# Mutating a helical minibinder against a nuclear transport factor 2 family protein

The starting design is an 80-residue minibinder that lays two helices against strands, loops and helical turns of its target, a nuclear transport factor 2 family protein from Sphingomonas.

Target sequence: MIHRPWTGWVCLIAALLPLSAASAQTIPTDEPLALVTRFETARRDFDPVMLAATLSSDFVEISPRGEVDPRDKVLGFYDPAHKSPVPRMESDEPTVRLVSDIALMTRRLSIILPGAGGKRSVRVLYVAHREKAGWKLVSAQYTPIPPEPTK

Starting binder sequence: DEEEEKKTENELMAAFAKAIYEGVQEHLEEKGSITEEDIEKKIEIAYKIFTIFLPNFKGEKAFERVLREAAEEAIEEAKQ

Backbone model:
Amino acid sequence: MIHRPWTGWVCLIAALLPLSAASAQTIPTDEPLALVTRFETARRDFDPVMLAATLSSDFVEISPRGEVDPRDKVLGFYDPAHKSPVPRMESDEPTVRLVSDIALMTRRLSIILPGAGGKRSVRVLYVAHREKAGWKLVSAQYTPIPPEPTK
Amino acid sequence: DEEEEKKTENELMAAFAKAIYEGVQEHLEEKGSITEEDIEKKIEIAYKIFTIFLPNFKGEKAFERVLREAAEEAIEEAKQ
């Protein structure tokens, strides 16, 4: 007779107990973050139809130079006949805060420099409003992130 | 350090110049030709994006010259 320290359901228990109910928040992948991803993708690809679909009628973009570009000016920049490739960019460090029908979202946008050059980044604040047809961006604003010191 | 800022500006400008070179090559492959207006609009858009990352940059004419040289190199390469 081999004694086991287990009862018939203890295997259940062993599993068990570390409540793997992670209190870890998953990064939201729902509508407001997906909206930002569509906006960023549409700009990268010079897709004005997709870009327009992400924007409210009152959308403004505010540059770090203090320029305020209304919706029609932003859309006019992305004519696919004049597509201007830019260096490879990444968008990471997402945050989302919901206040009633407003989503306040941030991302870090980075240009990846070739070789050991590292990257150059800005923090973007996106503001979205929930409309009957879904979320739409009402503004984007950029703040430069100081470059990291070189060794 | 001003020398380090200048190095960063030059590295970022070189990355944009590489991108415009490739963009002009792609334009030529798709359309068969490129106009001065096409080049000017590509450089204008590139500068707008560049200044998001370097908003205090003052060398617009130097940026335009560097990117125009890259565009012209792409055109010359396509003739071969």

On binder helix 1, Leu12, Ala15, Phe16 and Ala19 cover a nonpolar patch formed by target Val86, Pro87 and Ile111. On helix 2, Ile45 meets target Phe46 and Phe77, Lys48 forms salt bridges with target Glu67 and Asp69, and Ile52 and Phe53 rest against the target's strands.

All structures here are predicted, and every binding outcome is computed from them rather than measured. Each step mutates the incumbent, the best design so far.

## Step 1: Phe53→Val

Predicted binding is greatly reduced by Phe53→Val. The ring on helix 2 reaches target Met89 and the strand segments Leu109 to Ile111 and Arg120 to Val122, whereas valine reaches only Ile111 and Arg120. Valine is nonpolar too, but probably too small to fill the site. Phe53 stays.

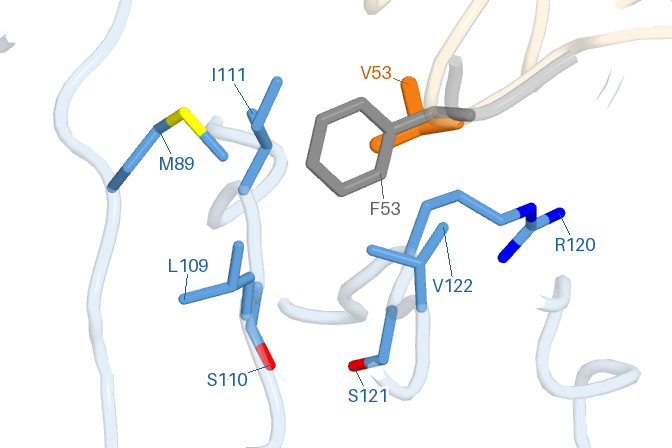
Phe53→Val, with the old side chain gray, the new one orange, and target residues including Met89, Ile111 and Arg120 blue. These views use one predicted model apiece and draw its polar contacts as dashes; the text goes by what most predictions agree on, which may be fewer bonds.

## Step 2: Glu11→Tyr

Glu11→Tyr leaves predicted binding unchanged. On helix 1, glutamate grazes target Leu113, while tyrosine leans on neighboring Pro114. Target Arg120 gains a salt bridge with binder Glu5 but loses binder Thr8. The mutation is not kept.

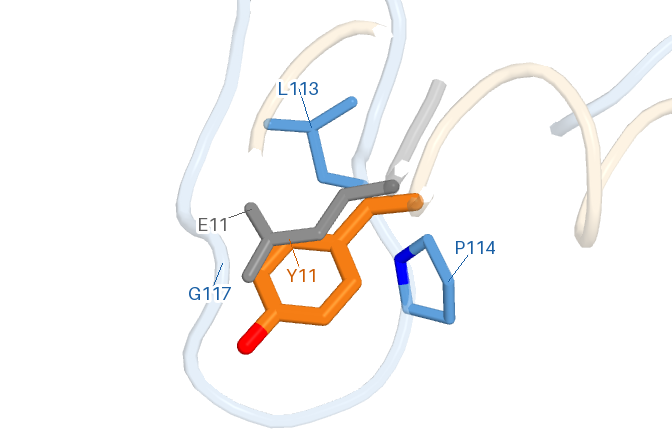
Glu11→Tyr beside target Leu113 and Pro114.

## Step 3: Leu12→Tyr

Leu12→Tyr is expected neither to help nor to hurt. Tyrosine preserves this helix 1 position's contact with target Ile111, extends to Leu113 and Arg120, and hydrogen bonds to the target backbone. The cost of removing water from these polar groups may cancel the gain. Leu12 stays.

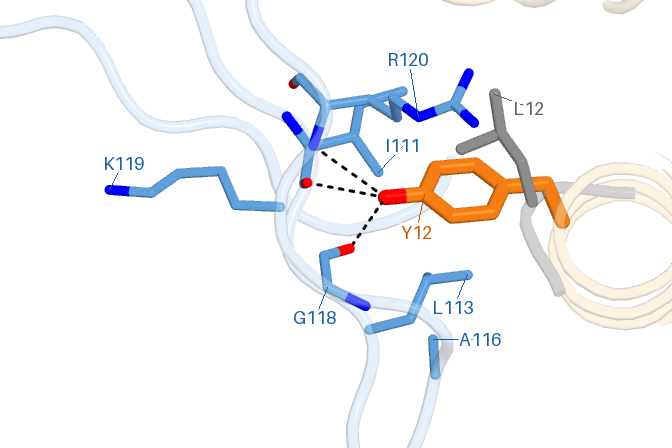
Leu12→Tyr among target Ile111, Leu113, Gly118 and Arg120.

## Step 4: Ile49→Asn

With Ile49→Asn, the design is about as likely to bind, by the model. Both side chains touch target Val86 from helix 2, suggesting that this contact tolerates a polar residue, although binder Phe53 loses target Leu109 and Ser110. The starting design remains the incumbent.

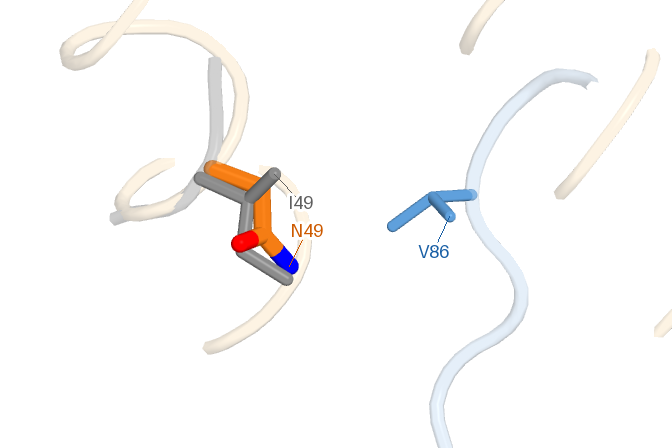
Ile49→Asn next to target Val86.

## Step 5: Phe53→Arg

Phe53→Arg is expected to hurt badly and is rejected. The model cannot place this variant reliably, so its contacts are unknown. Plausibly, a positive charge is ill suited to the ring's site among target Met89, Ile111 and Val122, especially with target Arg120 alongside.

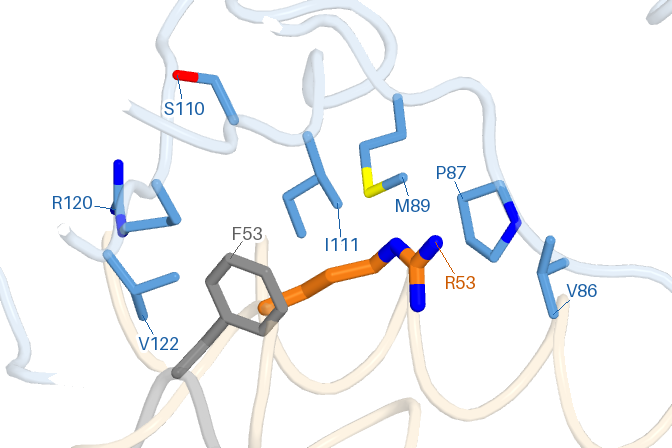
Phe53→Arg with target Met89, Ile111, Arg120 and Val122.

## Step 6: Ile52→Thr

Predicted binding is improved by Ile52→Thr, which enters the incumbent. Isoleucine on helix 2 touches target Pro64, Val122 and Tyr142, and the smaller, more polar threonine retains only Pro64. On helix 1, Glu5 gains a salt bridge with target Arg120, while Thr8 and Ala15 reach target Leu113 and Pro114. The local contacts do not explain the gain, but less bulk may let the binder settle differently.

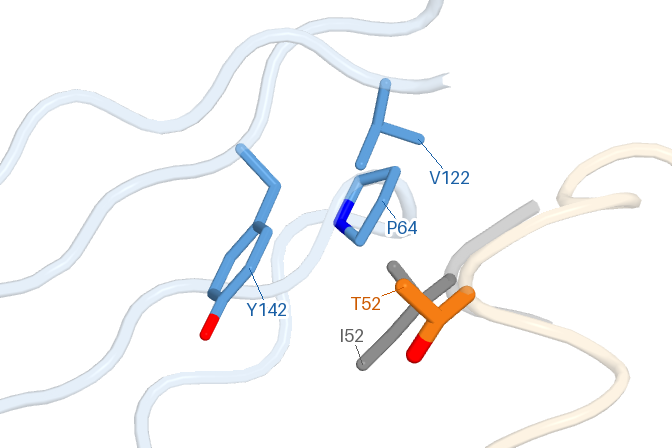
Ile52→Thr near target Pro64, Val122 and Tyr142.

## Step 7: Tyr47→Lys

Tyr47→Lys makes no clear difference to predicted binding. Tyrosine on helix 2 only brushes target Arg65, and lysine finds no lasting partner, so there is probably little to lose. Tyr47 is retained.

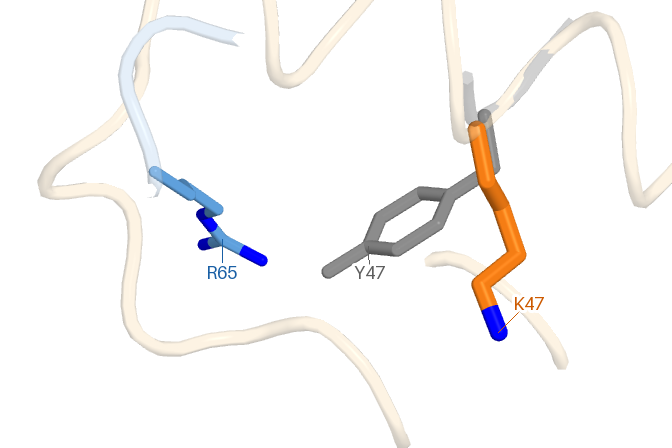
Tyr47→Lys beside target Arg65.

## Step 8: Ile49→Asn

Made now alongside Thr52, Ile49→Asn again leaves predicted binding unchanged. Isoleucine lies at the fringe of target Val86 and Met89, while asparagine sits against Val86. Binder Lys42 and Thr51 gain hydrogen bonds to the target without evident benefit, and Ile49 stays.

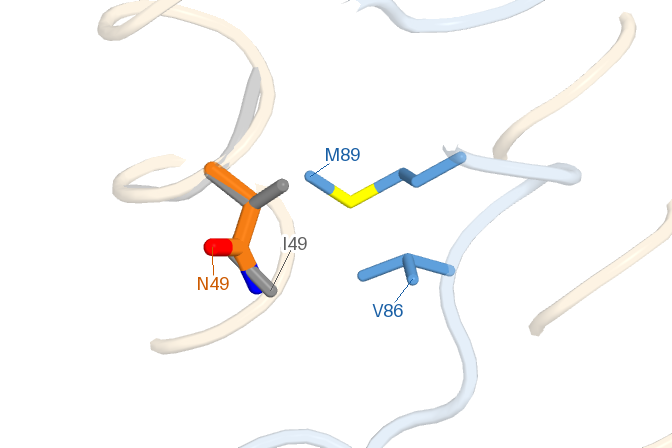
Ile49→Asn with target Val86 and Met89.

## Step 9: Asp1→Glu

Asp1→Glu is expected to be neutral and is set aside. The binder's first residue keeps its charge, and neither side chain engages the target consistently.

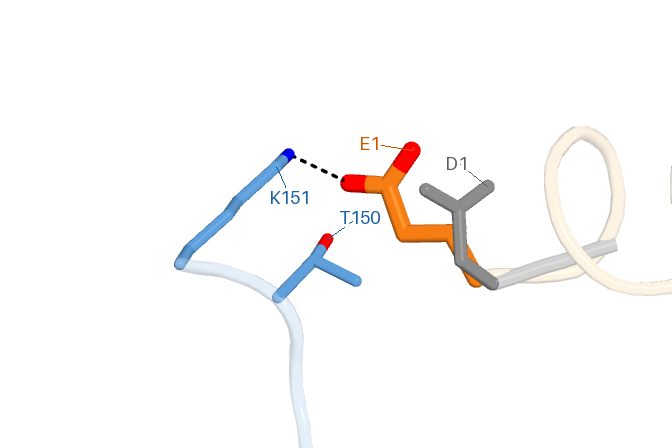
Asp1→Glu with target Thr150 and Lys151.

## Step 10: Glu4→Pro

Predicted binding holds steady with Glu4→Pro. The contact with target Thr150 disappears, so it seems dispensable. Proline often disrupts helices but may be tolerated this near the beginning of helix 1. Glu4 stays.

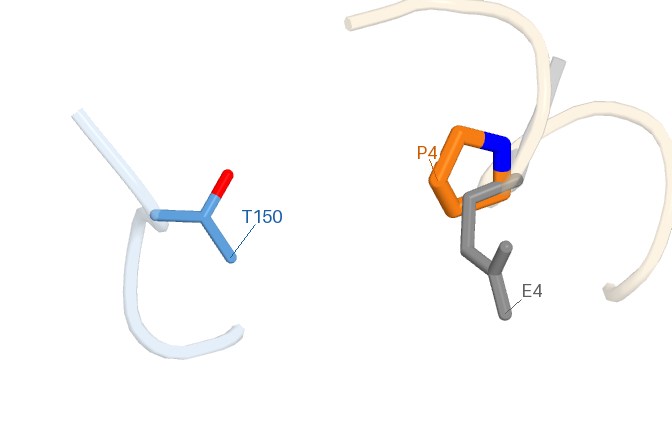
Glu4→Pro near target Thr150.

## Step 11: Ala15→Lys

By the model, Ala15→Lys makes binding no more or less likely. Alanine on helix 1 touches target Pro87 and Pro114. Lysine keeps Pro87, trades Pro114 for Ile111 and hydrogen bonds to the backbone of target Ile112. With binder Thr8 losing target Leu113, this looks like an even exchange, and it is not kept.

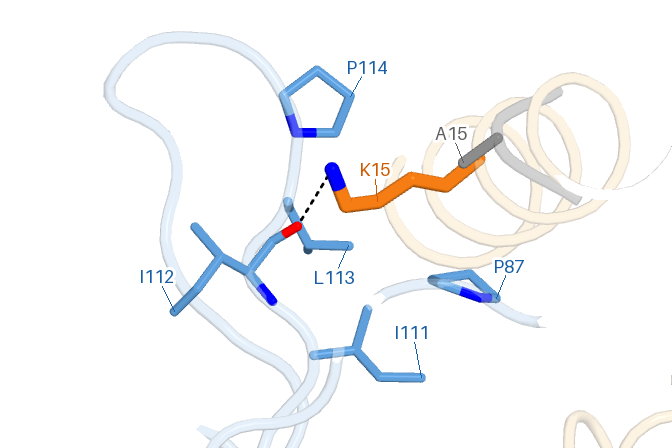
Ala15→Lys among target Pro87, Ile111, Ile112 and Pro114.

## Step 12: Glu11→Ile

Glu11→Ile is expected to help and joins Thr52 in the incumbent. Glutamate hardly reaches target Leu113 and Pro114, whereas isoleucine nestles against both, though binder Leu12 loses Leu113. Since tyrosine brought no gain in the starting design, this nonpolar loop may prefer a compact aliphatic partner.

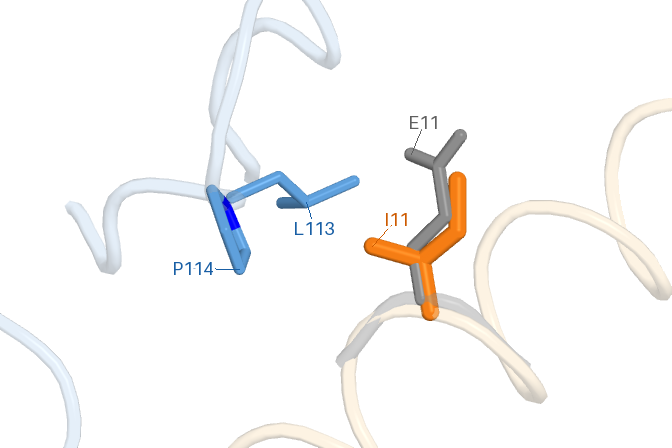
Glu11→Ile beside target Leu113 and Pro114.

## Step 13: Thr8→Val

Predicted binding is unchanged after Thr8→Val. These similarly shaped side chains both meet target Leu113 and Arg120 from helix 1, which suggests that the hydroxyl contributes little. The incumbent keeps Thr8.

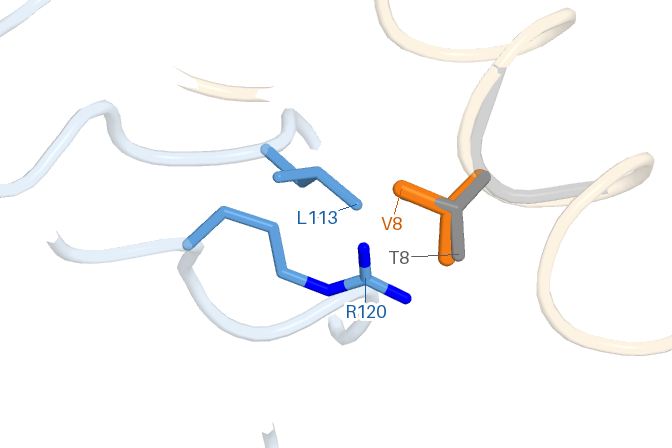
Thr8→Val with target Leu113 and Arg120.

## Step 14: Lys41→Gly

Lys41→Gly makes the design more likely to bind, by the model, and is carried forward. Lysine on helix 2 lies against target His82, which glycine scarcely touches. Elsewhere, binder Glu22, His27 and Ile49 gain contacts with target Pro85, Ala81 and Val86, respectively. Removing the long side chain may allow a closer approach to this stretch, despite glycine's usual cost to helix stability.

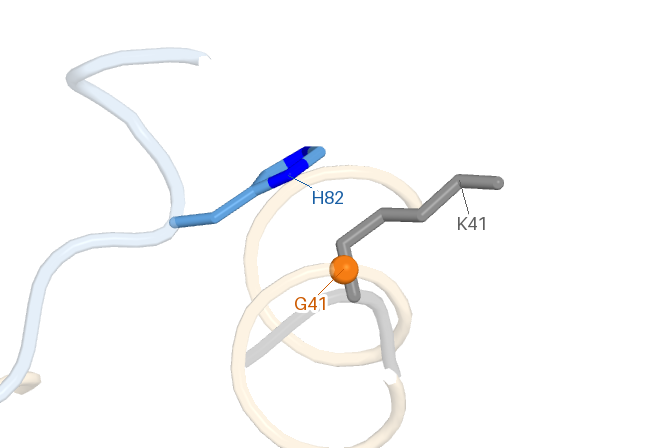
Lys41→Gly next to target His82.

## Step 15: Ala19→Thr

Ala19→Thr has no appreciable effect on predicted binding. Alanine on helix 1 skims the target loop from Ser84 to Val86. Threonine contacts target Pro85 through Pro87 and hydrogen bonds to the Pro85 backbone. However, binder Phe16 and Ile49 lose target Val86, possibly offsetting this. Ala19 stays.

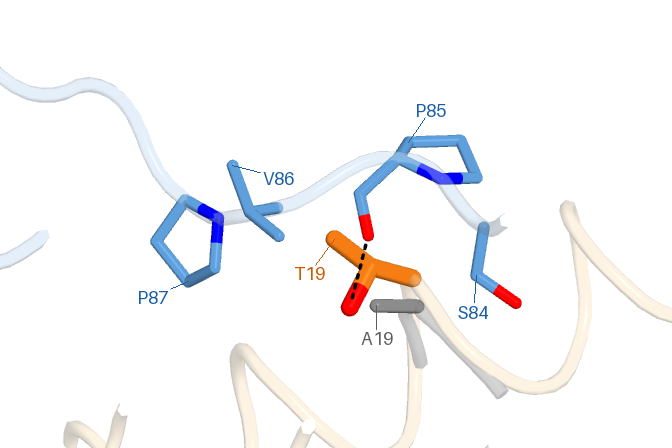
Ala19→Thr along target Ser84, Pro85, Val86 and Pro87.

## Step 16: Thr8→Ile

Thr8→Ile is expected to leave binding much as it is. Isoleucine holds target Leu113 but gives up Arg120. As with valine, a more hydrophobic side chain offers no apparent advantage, and it is not adopted.

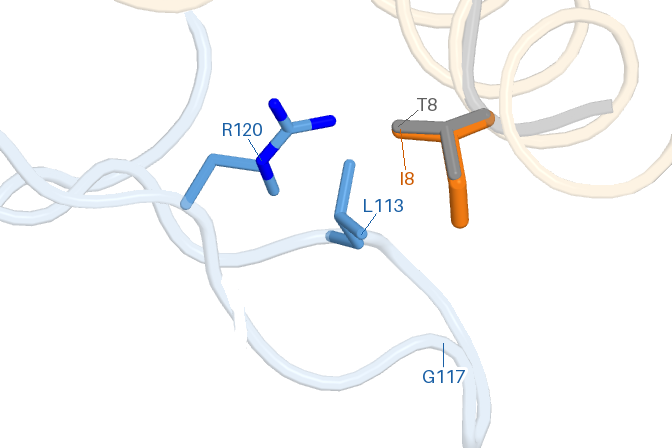
Thr8→Ile near target Leu113, Gly117 and Arg120.

## Step 17: Ala19→Ile

With Ala19→Ile, predicted binding is level with the incumbent's. Isoleucine turns alanine's light touch on the loop into contacts with target Pro85 and Pro87, but binder Phe16 and Ile49 again lose target Val86. Larger residues here seem to gain at their neighbors' expense, and alanine remains.

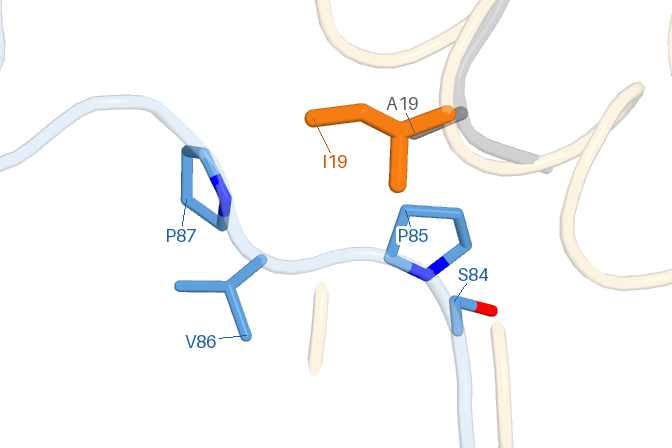
Ala19→Ile along target Pro85, Val86 and Pro87.

## Step 18: Asp38→Leu

The Asp38→Leu variant is about as likely to bind as the incumbent, by the model. Aspartate on helix 2 is barely within reach of target Ala81 and His82. Leucine rests on Ala81 while binder His27 loses it, perhaps just replacing one partner with another. Asp38 stays.

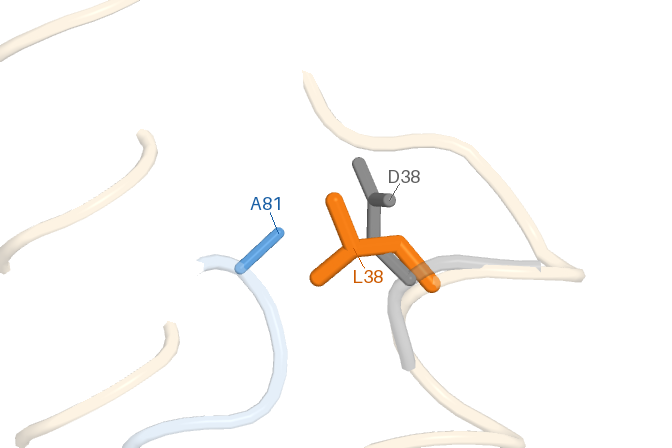
Asp38→Leu beside target Ala81.

## Step 19: Leu54→Thr

Leu54→Thr leaves predicted binding essentially unchanged and is not kept. In the loop after helix 2, leucine lies against target Arg120, while threonine makes no persistent contact. That interaction appears to matter little.

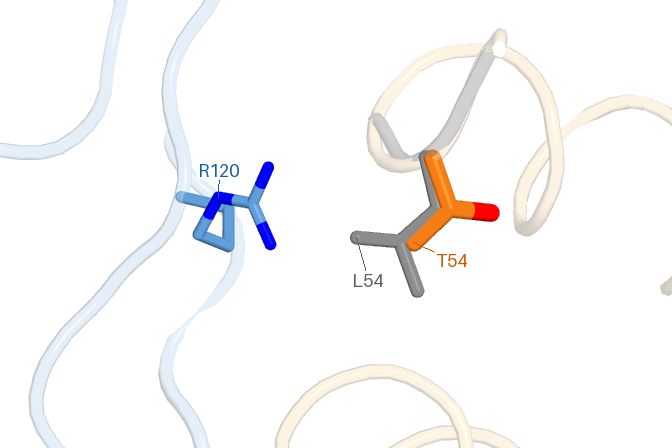
Leu54→Thr near target Arg120.

## The final design

The best design is the incumbent from step 14, carrying Glu11→Ile, Lys41→Gly and Ile52→Thr. Its predicted binding is greatly improved over the start, and its interface is modelled with confidence.

Final binder sequence: DEEEEKKTENILMAAFAKAIYEGVQEHLEEKGSITEEDIEGKIEIAYKIFTTFLPNFKGEKAFERVLREAAEEAIEEAKQ

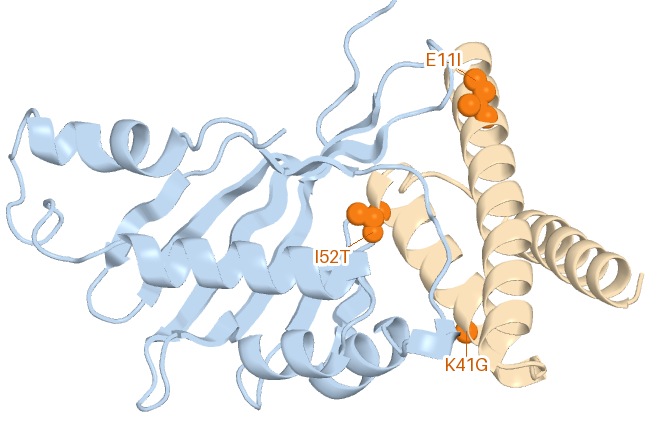
The final complex, with the target pale blue, the binder pale orange, and the changed side chains at binder positions 11, 41 and 52 as orange spheres.

## What this target wants from a binder

Above all, the predictions favor a large nonpolar ring at binder position 53, set among target Met89, Leu109, Ile111 and Val122. The modelled interface also uses binder Phe16 against target Val86, Pro87 and Ile111, binder Ile45 against target Phe46, Phe77 and Tyr78, and binder Lys48 against acidic target Glu67 and Asp69. Those binder residues are never mutated here, so their importance is inferred from contacts alone.

Around this core, the predictions favor a branched aliphatic residue at position 11, facing target Leu113 and Pro114. They also favor less bulk on helix 2, with threonine at 52 near target Pro64 and glycine at 41 opposite target His82. Binder positions 1, 4, 8, 12, 15, 19, 38, 47, 49 and 54 tolerate the substitutions tried without gaining from them.

The clearest thing to avoid is a small or positively charged residue at position 53. Enlarging side chains just to add contacts, as at positions 12, 15 and 19, brings no predicted benefit, so each mutation is best judged across the whole interface.